Designing a nanobody against bacterial ClpS

The site on this bacterial ClpS core domain-containing protein posed a problem of mixed chemistry. Aromatic and aliphatic side chains lay among glutamates, arginine and lysine, so a binder had to cover oily surface while satisfying the charges beside it. All structures and binding outcomes described here were computed, not measured.

Target: MLAQAAAPPPGQLAPEEVVDVGTGGGEGSKVFLFNCECHSFEEVISQLLKAVPGMIRPLAEKLAWRVHTQGLAEVFRGSASECDRVAKVLGETGLIVQVL

Starting nanobody: EVQLVESGGGLVQPGGSLRLSCAASGFTFSNVFMSWVRQAPGKGLEWVSYISSSGYFINYADSVKGRFTISRDNSKNTLYLQMNSLRAEDTASYYCARLGNIGSGADVWGQGTLVTVSS

Co-folded model of the target and the binder:
């Protein structure tokens, strides 16, 4: 099973090895994208480009890689209503998203 | 038929260079992340490098940074690995691999090409 033995390197974000789930207390809301093993890289990248204002392909590729290696990535920050709109568009294809 | 075929391996002296190629067929090459993985004789698999579908986002294992360069030509459905300043510890079979769904490991592998770095 070569695929299981050849895991990509951890794209470890320094302090984010354990995601501290902040429960409130911040400015605005955040949208997190989670891995589900049911979408290709291109599907994730395309939906990020569609959903997130100002998203560019290099960043979308980096975020998709982060989801792949870390299990999740923060993909947007904004007001609660902006985050709800972003999360709705991301979720249209079945991506697993959460607004926090 | 989905297929990856590596080429360019061979015998080279320490300090030398080689360029590996991986020809892809049977899928939309420009839509996938690709990787090089190597396996030294009697050892486990070691990830070497990956490259995003556009070629913009690239990363390397620490053991090869500054010596190896991954690239791709989406118009030719080909992945490359330029290996410079080769060392004996780079001796391995080098595999081209396609990354599958996000969160999963590689789902298509080539047959491998042997690189031997020896006096």
């Amino acid at each position: 099973m070569l695929a299981q033995a050849a895991a990509p390197p951890p794209g470890q974000l320094a302090p984010e090895e354990v995601v501290d789930v902040g429960t409130g207390g911040g400015e605005g809301s955040k949208v997190f994208l989670f891995n589900c093993e049911c979408h290709s890289f291109e599907e994730v990248i395309s939906q990020l480009l569609k959903a997130v204002p100002g998203m560019i392909r290099p960043l979308a590729e980096k975020l998709a890689w982060r989801v792949h290696t870390q299990g999740l990535a923060e993909v947007f920050r904004g007001s609660a209503s902006e985050c709800d709109r972003v999360a709705k568009v991301l979720g249209e294809t079945g991506l697993i998203v959460q607004v926090l | 038929e989905v297929q990856l075929v590596e080429s360019g391996g061979g015998l080279v002296q320490p300090g030398g260079s080689l360029r590996l190629s991986c020809a892809a067929s049977g899928f939309t090459f420009s839509n996938v992340f690709m990787s090089w993985v190597r396996q030294a004789p009697g050892k486990g698999l070691e990830w070497v490098s990956y490259i995003s579908s556009s070629g913009y986002f690239i990363n390397y294992a620490d053991s090869v940074k500054g010596r190896f360069t991954i690239s791709r030509d989406n118009s030719k459905n080909t992945l490359y690995l330029q290996m410079n300043s080769l060392r004996a510890e780079d001796t391995a079979s080098y595999y081209c691999a396609r990354l599958g769904n996000i969160g999963s490991g590689a789902d298509v592998w080539g047959q491998g090409t042997l690189v031997t770095v020896s006096s």

Numbering runs sequentially along each chain, without an antibody scheme. At the start, the binder's CDR2 loop met the target helix bearing R57, E61 and W65, while CDR3 reached target H39, F41 and H68. The framework lay against the target's N-terminal segment.

Step 1. With V32→F in CDR1 and S54→A in CDR2, predicted binding was essentially unchanged. Position 32 had no steady contact with either side chain. Alanine at 54 gave up serine's side-chain hydrogen bond to target E61, but kept the backbone bond and rested against target R57. The hydroxyl therefore seemed dispensable, though new contacts elsewhere may have compensated. The starting design remained the running best.

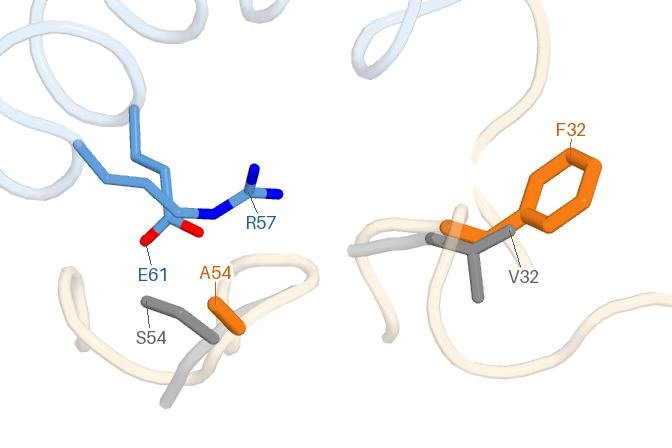
S54→A and V32→F with target R57 and E61; close-ups show old side chains in gray, new ones in orange and target residues in blue. Dashes in these pictures mark polar contacts in a single prediction; a bond that most other predictions lack is treated as absent in the text.

Step 2. S54→H and F57→Q in CDR2, with S104→A in CDR3, improved predicted binding. Histidine kept the backbone bond to target E61 while also packing against target R57 and hydrogen-bonding to it. Binder position 57 exchanged a ring on target K62 and W65 for an amide beside E61 and K62, plausibly a better match for charged neighbors. Binder A104 settled against target E37. No replacement could be credited alone, and all three entered the running best.

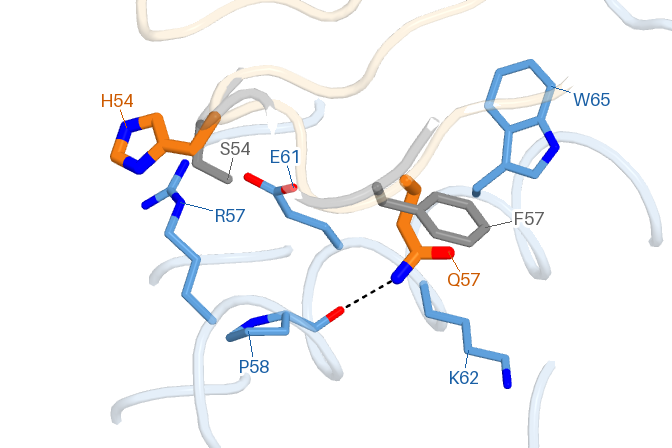
F57→Q and S54→H with target R57, E61, K62 and W65.

Step 3. Y56→S in CDR2, with N101→S and I102→F in CDR3, sharply reduced predicted binding. No reliable pose emerged. Binder I102 had nestled among target F41, V44, A64, V67 and H68, where a rigid ring may not have fitted. The serines also shortened side chains that had covered target P58 and E61 (from Y56) and the E37–S40 loop (from N101). None was kept.

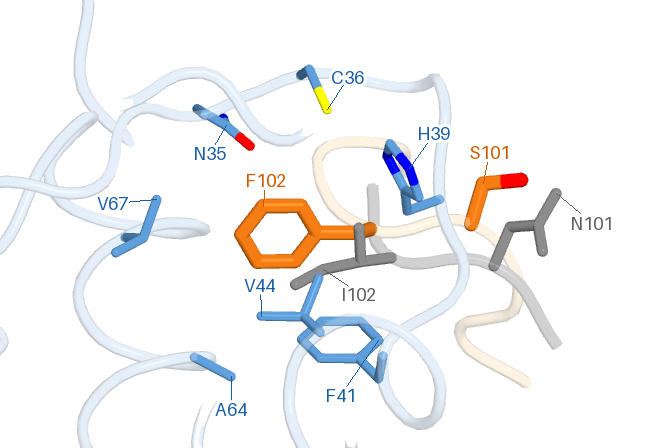
I102→F and N101→S with target H39, F41, V44, A64 and V67.

Step 4. F33→P in CDR1 and H54→Q in CDR2 made the modelled interaction much stronger. Phenylalanine had touched target F41, I45, E61 and W65, whereas proline touched only F41. Glutamine lost the hydrogen bond to target R57 but lay along R57 and E61, its backbone bond intact. Binder S35 gained a hydrogen bond to the backbone of target A6, and framework W47 gained A6 and A7, although binder Y50 lost its hydrogen bond to target W65. Removing the bulky ring may have let the binder reseat itself, but neither replacement was tested alone. Both were carried forward.

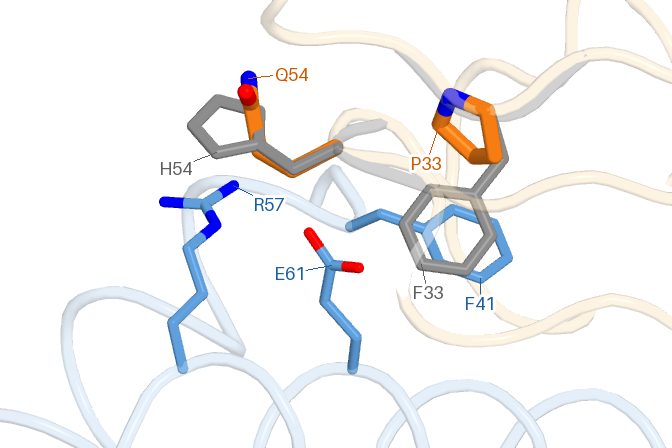
F33→P and H54→Q with target F41, R57 and E61, the old binder overlaid on the new pose.

Step 5. After Y50→W in CDR2 and I102→H and G103→I in CDR3, computed binding fell steeply. The complex could not be placed with confidence. Binder Y50 had rested on target W65, and the backbone of G103 had hydrogen-bonded to target H68. Added bulk at either spot, or a polar ring in the largely nonpolar pocket around I102, could have been responsible. The running best stood.

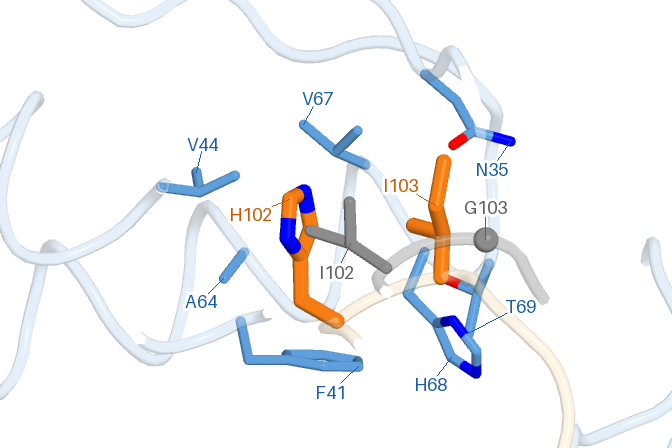
I102→H and G103→I with target F41, V44, V67 and H68, overlaid on the earlier pose.

Step 6. Computed binding went up with G55→R in CDR2 and N101→R in CDR3. Position 55 only grazed target E61, before and after. Asparagine at 101 had hydrogen-bonded to the backbone of target E37 and packed along E37–H39, while arginine kept only H39. These contacts did not explain the gain. Longer-range attraction to the site's glutamates was possible, though no salt bridge appeared. Both arginines joined the running best.

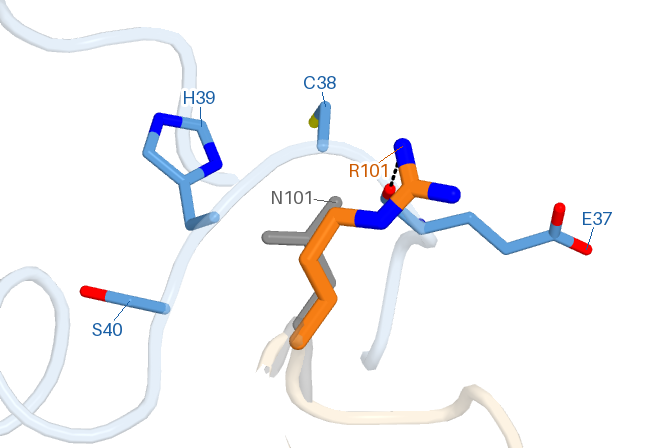
N101→R with target E37, C38, H39 and S40.

Step 7. S35→P in CDR1 with G103→Y in CDR3 was expected to hurt binding badly. The model found no dependable arrangement. Proline lacked the hydroxyl that had bonded to the backbone of target A6, and tyrosine put a large ring where the binder's backbone had approached target H68. Either might have disrupted the fit, and both were dropped.

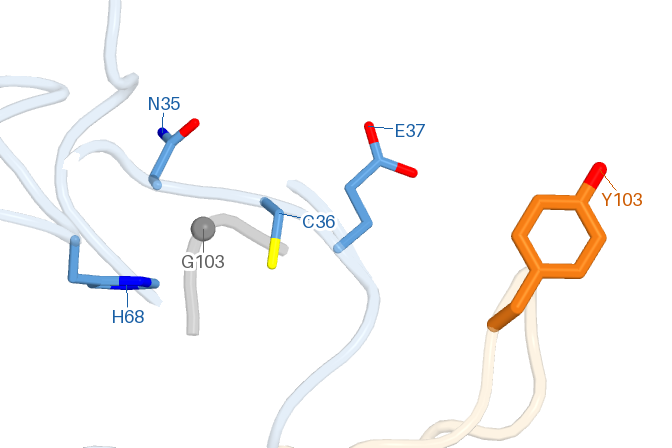
G103→Y with target N35, E37 and H68, overlaid on the earlier pose.

Step 8. The variant with N31→L in CDR1 and L99→F in CDR3 was inferior by the computed score. Leucine at 31 still touched target E42, but offered it no polar group. Phenylalanine at 99 extended beyond target A6 to A7, F41 and H68, while binder Q57 lost target E61 and framework W109 lost target L2. Wider local contact may thus have come at the expense of fit elsewhere. Neither replacement was retained.

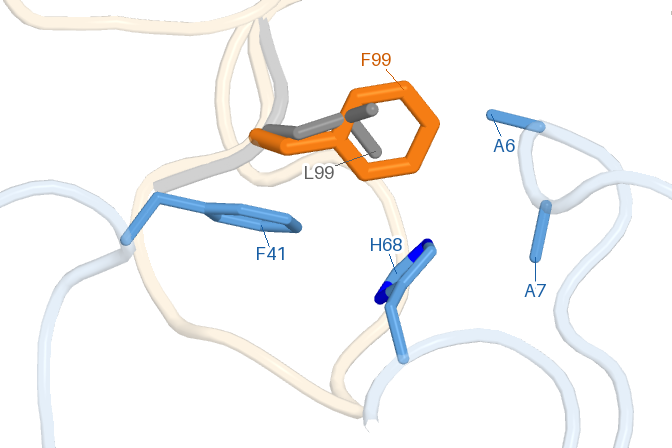
L99→F with target A6, A7, F41 and H68.

Step 9. Y50→W and S52→G in CDR2, with G103→M in CDR3, left the modelled interaction far weaker. Its pose was uncertain. Glycine at 52 removed a hydroxyl that had bonded to target E61, and tryptophan enlarged a residue already lying against target F41 and W65. Even flexible methionine may have been too much at 103, though its effect was not isolated. The running best was kept.

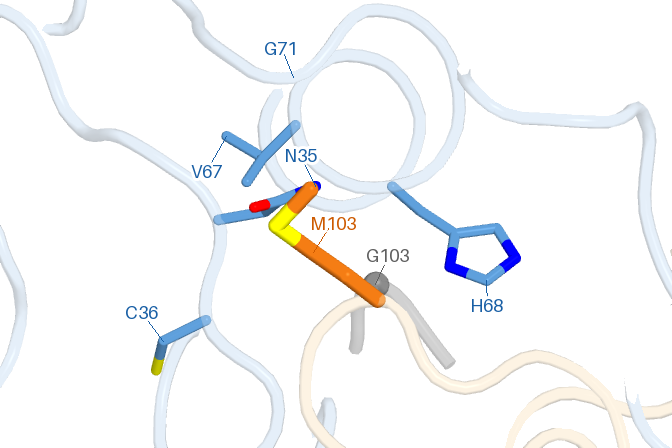
G103→M with target N35, V67 and H68, overlaid on the earlier pose.

Step 10. Y50→V in CDR2, with L99→V and G105→V in CDR3, greatly reduced predicted binding. No trustworthy complex resulted. The shorter side chains at 50 and 99 probably reached less well toward target F41, W65 and A6. At 105, valine added branching where glycine had only brushed target A3, Q4 and A6. All were discarded.

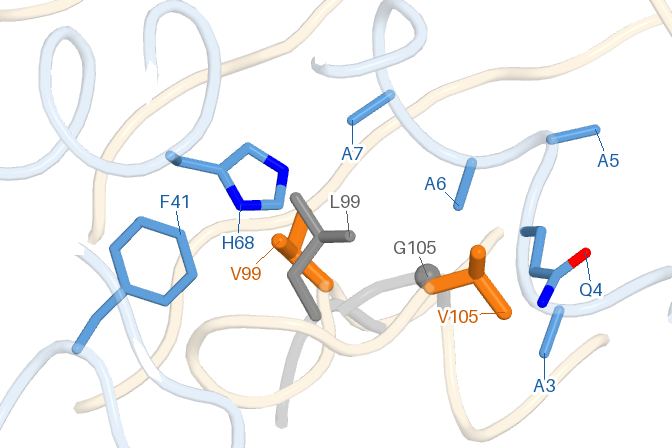
G105→V and L99→V with target A3, Q4, A6 and F41, overlaid on the earlier pose.

Step 11. With S53→R and Y56→S in CDR2 and L99→W in CDR3, computed binding went down a long way. The binder's position was unresolved. Its S53 had hydrogen-bonded to both target R57 and E61, and arginine there would have brought bulk and like charge near R57. Losing the Y56 ring or crowding target A6 with tryptophan could also have contributed. Nothing was carried forward.

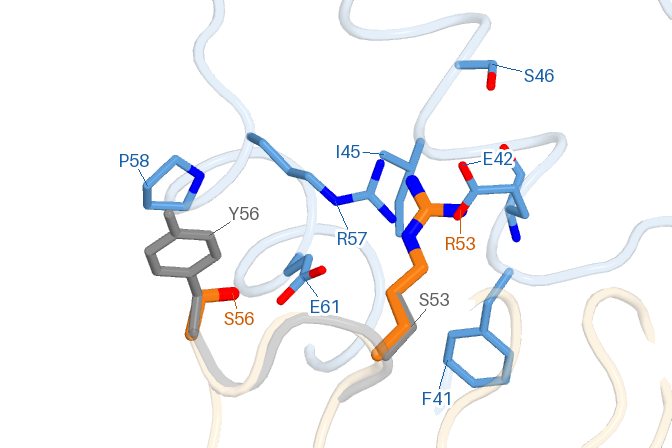
Y56→S and S53→R with target R57, P58 and E61, overlaid on the earlier pose.

Step 12. The CDR3 pair I102→A and G105→I was far inferior by the computed score, and gave no convincing pose. Alanine would have left much of the pocket by target V44, A64 and V67 empty. Together with the phenylalanine and histidine variants, this suggested a need for a medium-sized aliphatic residue. However, isoleucine at 105 may equally have crowded the target's N-terminal helix. Both were rejected.

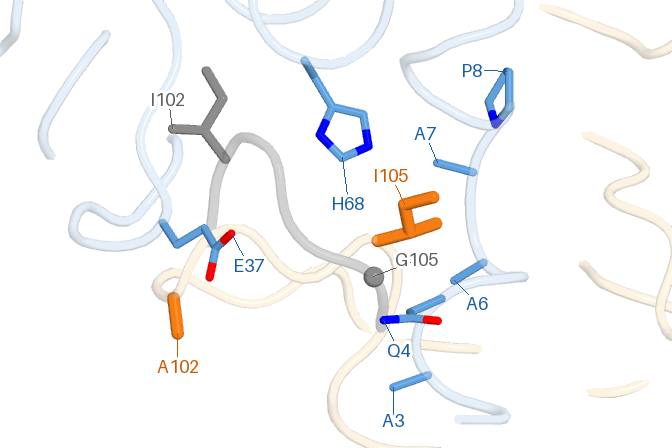
I102→A and G105→I with target A3, Q4, A6 and H68, overlaid on the earlier pose.

Step 13. Y50→M and Y56→E, both in CDR2, made the modelled interaction much weaker. Methionine kept target W65 and reached H68, but left F41. Glutamate kept target P58, yet lost tyrosine's packing on R57 and E61 and the backbone bond to E61. It also placed negative charge near E61, which was probably repulsive. Binder S53 lost its bond to target R57 as well. The running best kept both tyrosines.

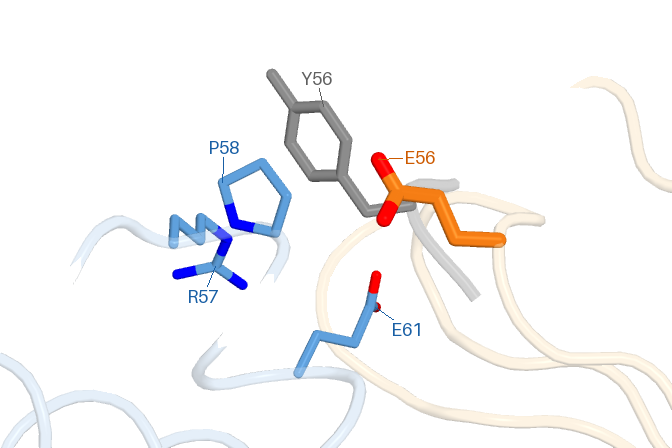
Y56→E with target R57, P58 and E61.

Step 14. Predicted binding was reduced by L99→I and R101→L in CDR3. Isoleucine shifted from target A6 to F41, and binder Q57 lost target E61. Leucine at 101 kept target H39 and added E37, but set an oily group beside that acid in place of a positive one. Either the lost charge or the shift at 99 might have mattered, and neither replacement was adopted.

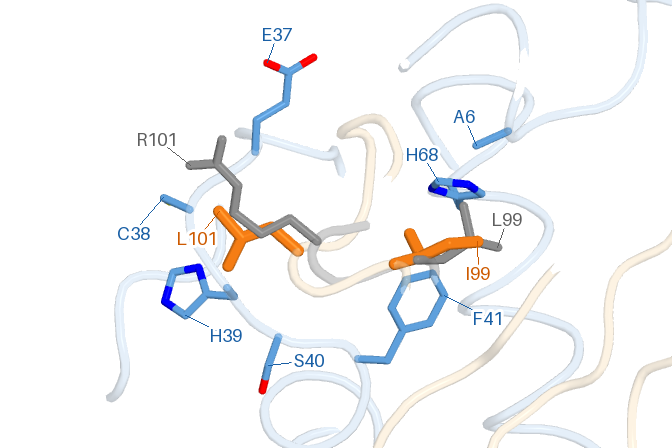
R101→L and L99→I with target A6, E37, H39 and F41.

Step 15. S53→G in CDR2 and G103→I in CDR3 were expected to hurt binding severely. The docking was again unreliable. Glycine removed the hydroxyl between target R57 and E61, while isoleucine added bulk near target H68. Every variant with a side chain at 103 had fared this way, suggesting a tight space, although each carried other replacements. The running best held.

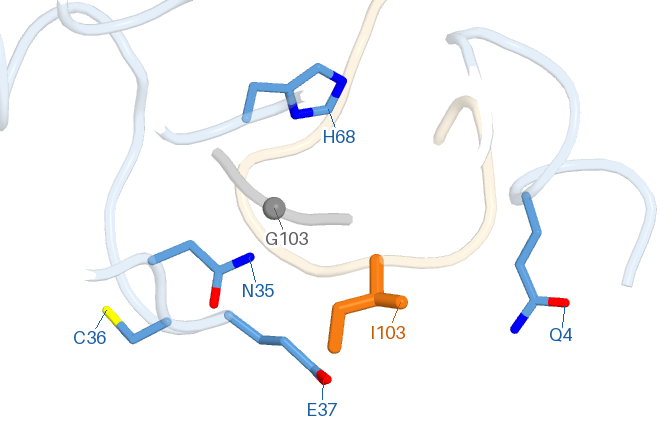
G103→I with target N35, E37 and H68, overlaid on the earlier pose.

Step 16. Computed binding dropped sharply with N31→R and S35→R in CDR1 and A97→N in CDR3. No pose was well supported. Arginine at 31 might have suited target E42, but binder S35 and A97 had both lain by target A6, where larger polar groups may have found neither room nor partners. Added positive charge was evidently no general remedy, and the set was dropped.

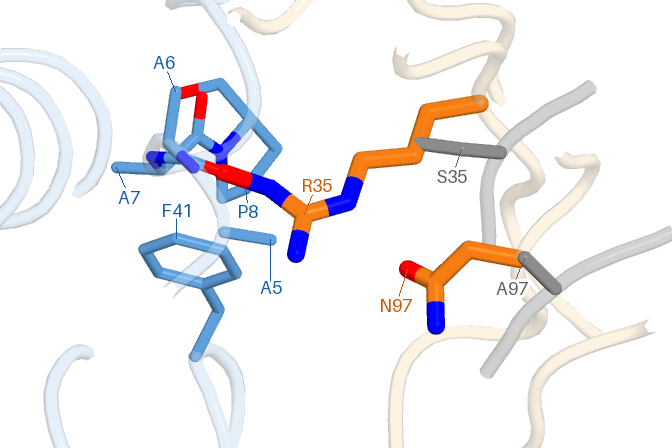
S35→R and A97→N with target A5, A6, A7 and P8.

Step 17. P33→E in CDR1, Y56→F in CDR2 and A104→M in CDR3 lowered predicted binding substantially. The geometry remained in doubt. Glutamate put a charge where proline had met target F41, phenylalanine removed a hydroxyl near target R57 and E61, and methionine enlarged a residue that had only skimmed target H68. Their effects could not be separated, and none was kept.

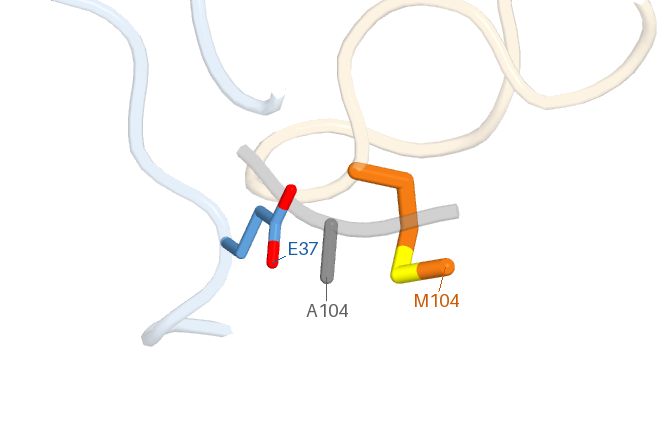
A104→M with target E37.

The best design overall came from step 6 and carried F33→P, S54→Q, G55→R, F57→Q, N101→R and S104→A. Its predicted binding was much improved over the start, and its interface was modelled with confidence.

Final nanobody: EVQLVESGGGLVQPGGSLRLSCAASGFTFSNVPMSWVRQAPGKGLEWVSYISSQRYQINYADSVKGRFTISRDNSKNTLYLQMNSLRAEDTASYYCARLGRIGAGADVWGQGTLVTVSS

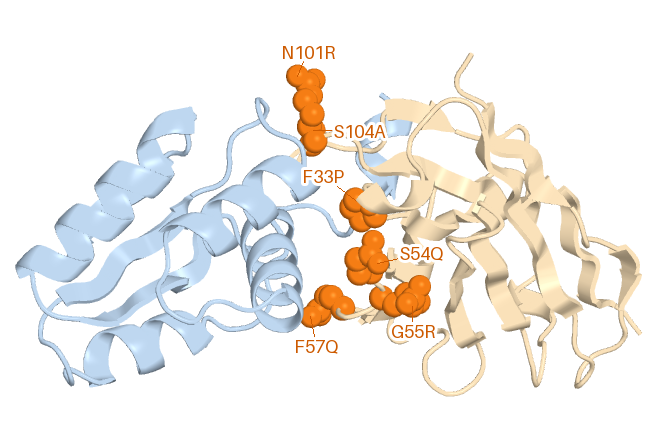
The whole final complex, with the target pale blue, the binder pale orange and side chains that differ from the start as orange spheres.

The predictions favored a binder that covered three regions, though the grouped replacements left individual preferences tentative. At the target's pocket around F41, V44, A64 and V67, they favored aliphatic I102, with its backbone bonded to target H39, and glycine at 103 against target H68. Compact P33 and aromatic Y50 covered the adjoining target F41, with Y50 also on W65.

At target R57 and E61, they favored small hydroxyl side chains at binder 52 and 53, tyrosine at 56 and neutral amides at 54 and 57. Arginines at 55 and 101 were favored as a pair. Along the target's N-terminal segment, the preferred binder surface combined S35, L99 and small G105 with framework V37, L45, W47 and W109.

The predictions argued against bulk at binder 103 or 105, rings or a very small residue at 102, loss of the serine hydroxyls at 35, 52 and 53, and an acid beside target E61. Throughout, a close fit across all three regions appeared to matter more than how much target any one side chain touched.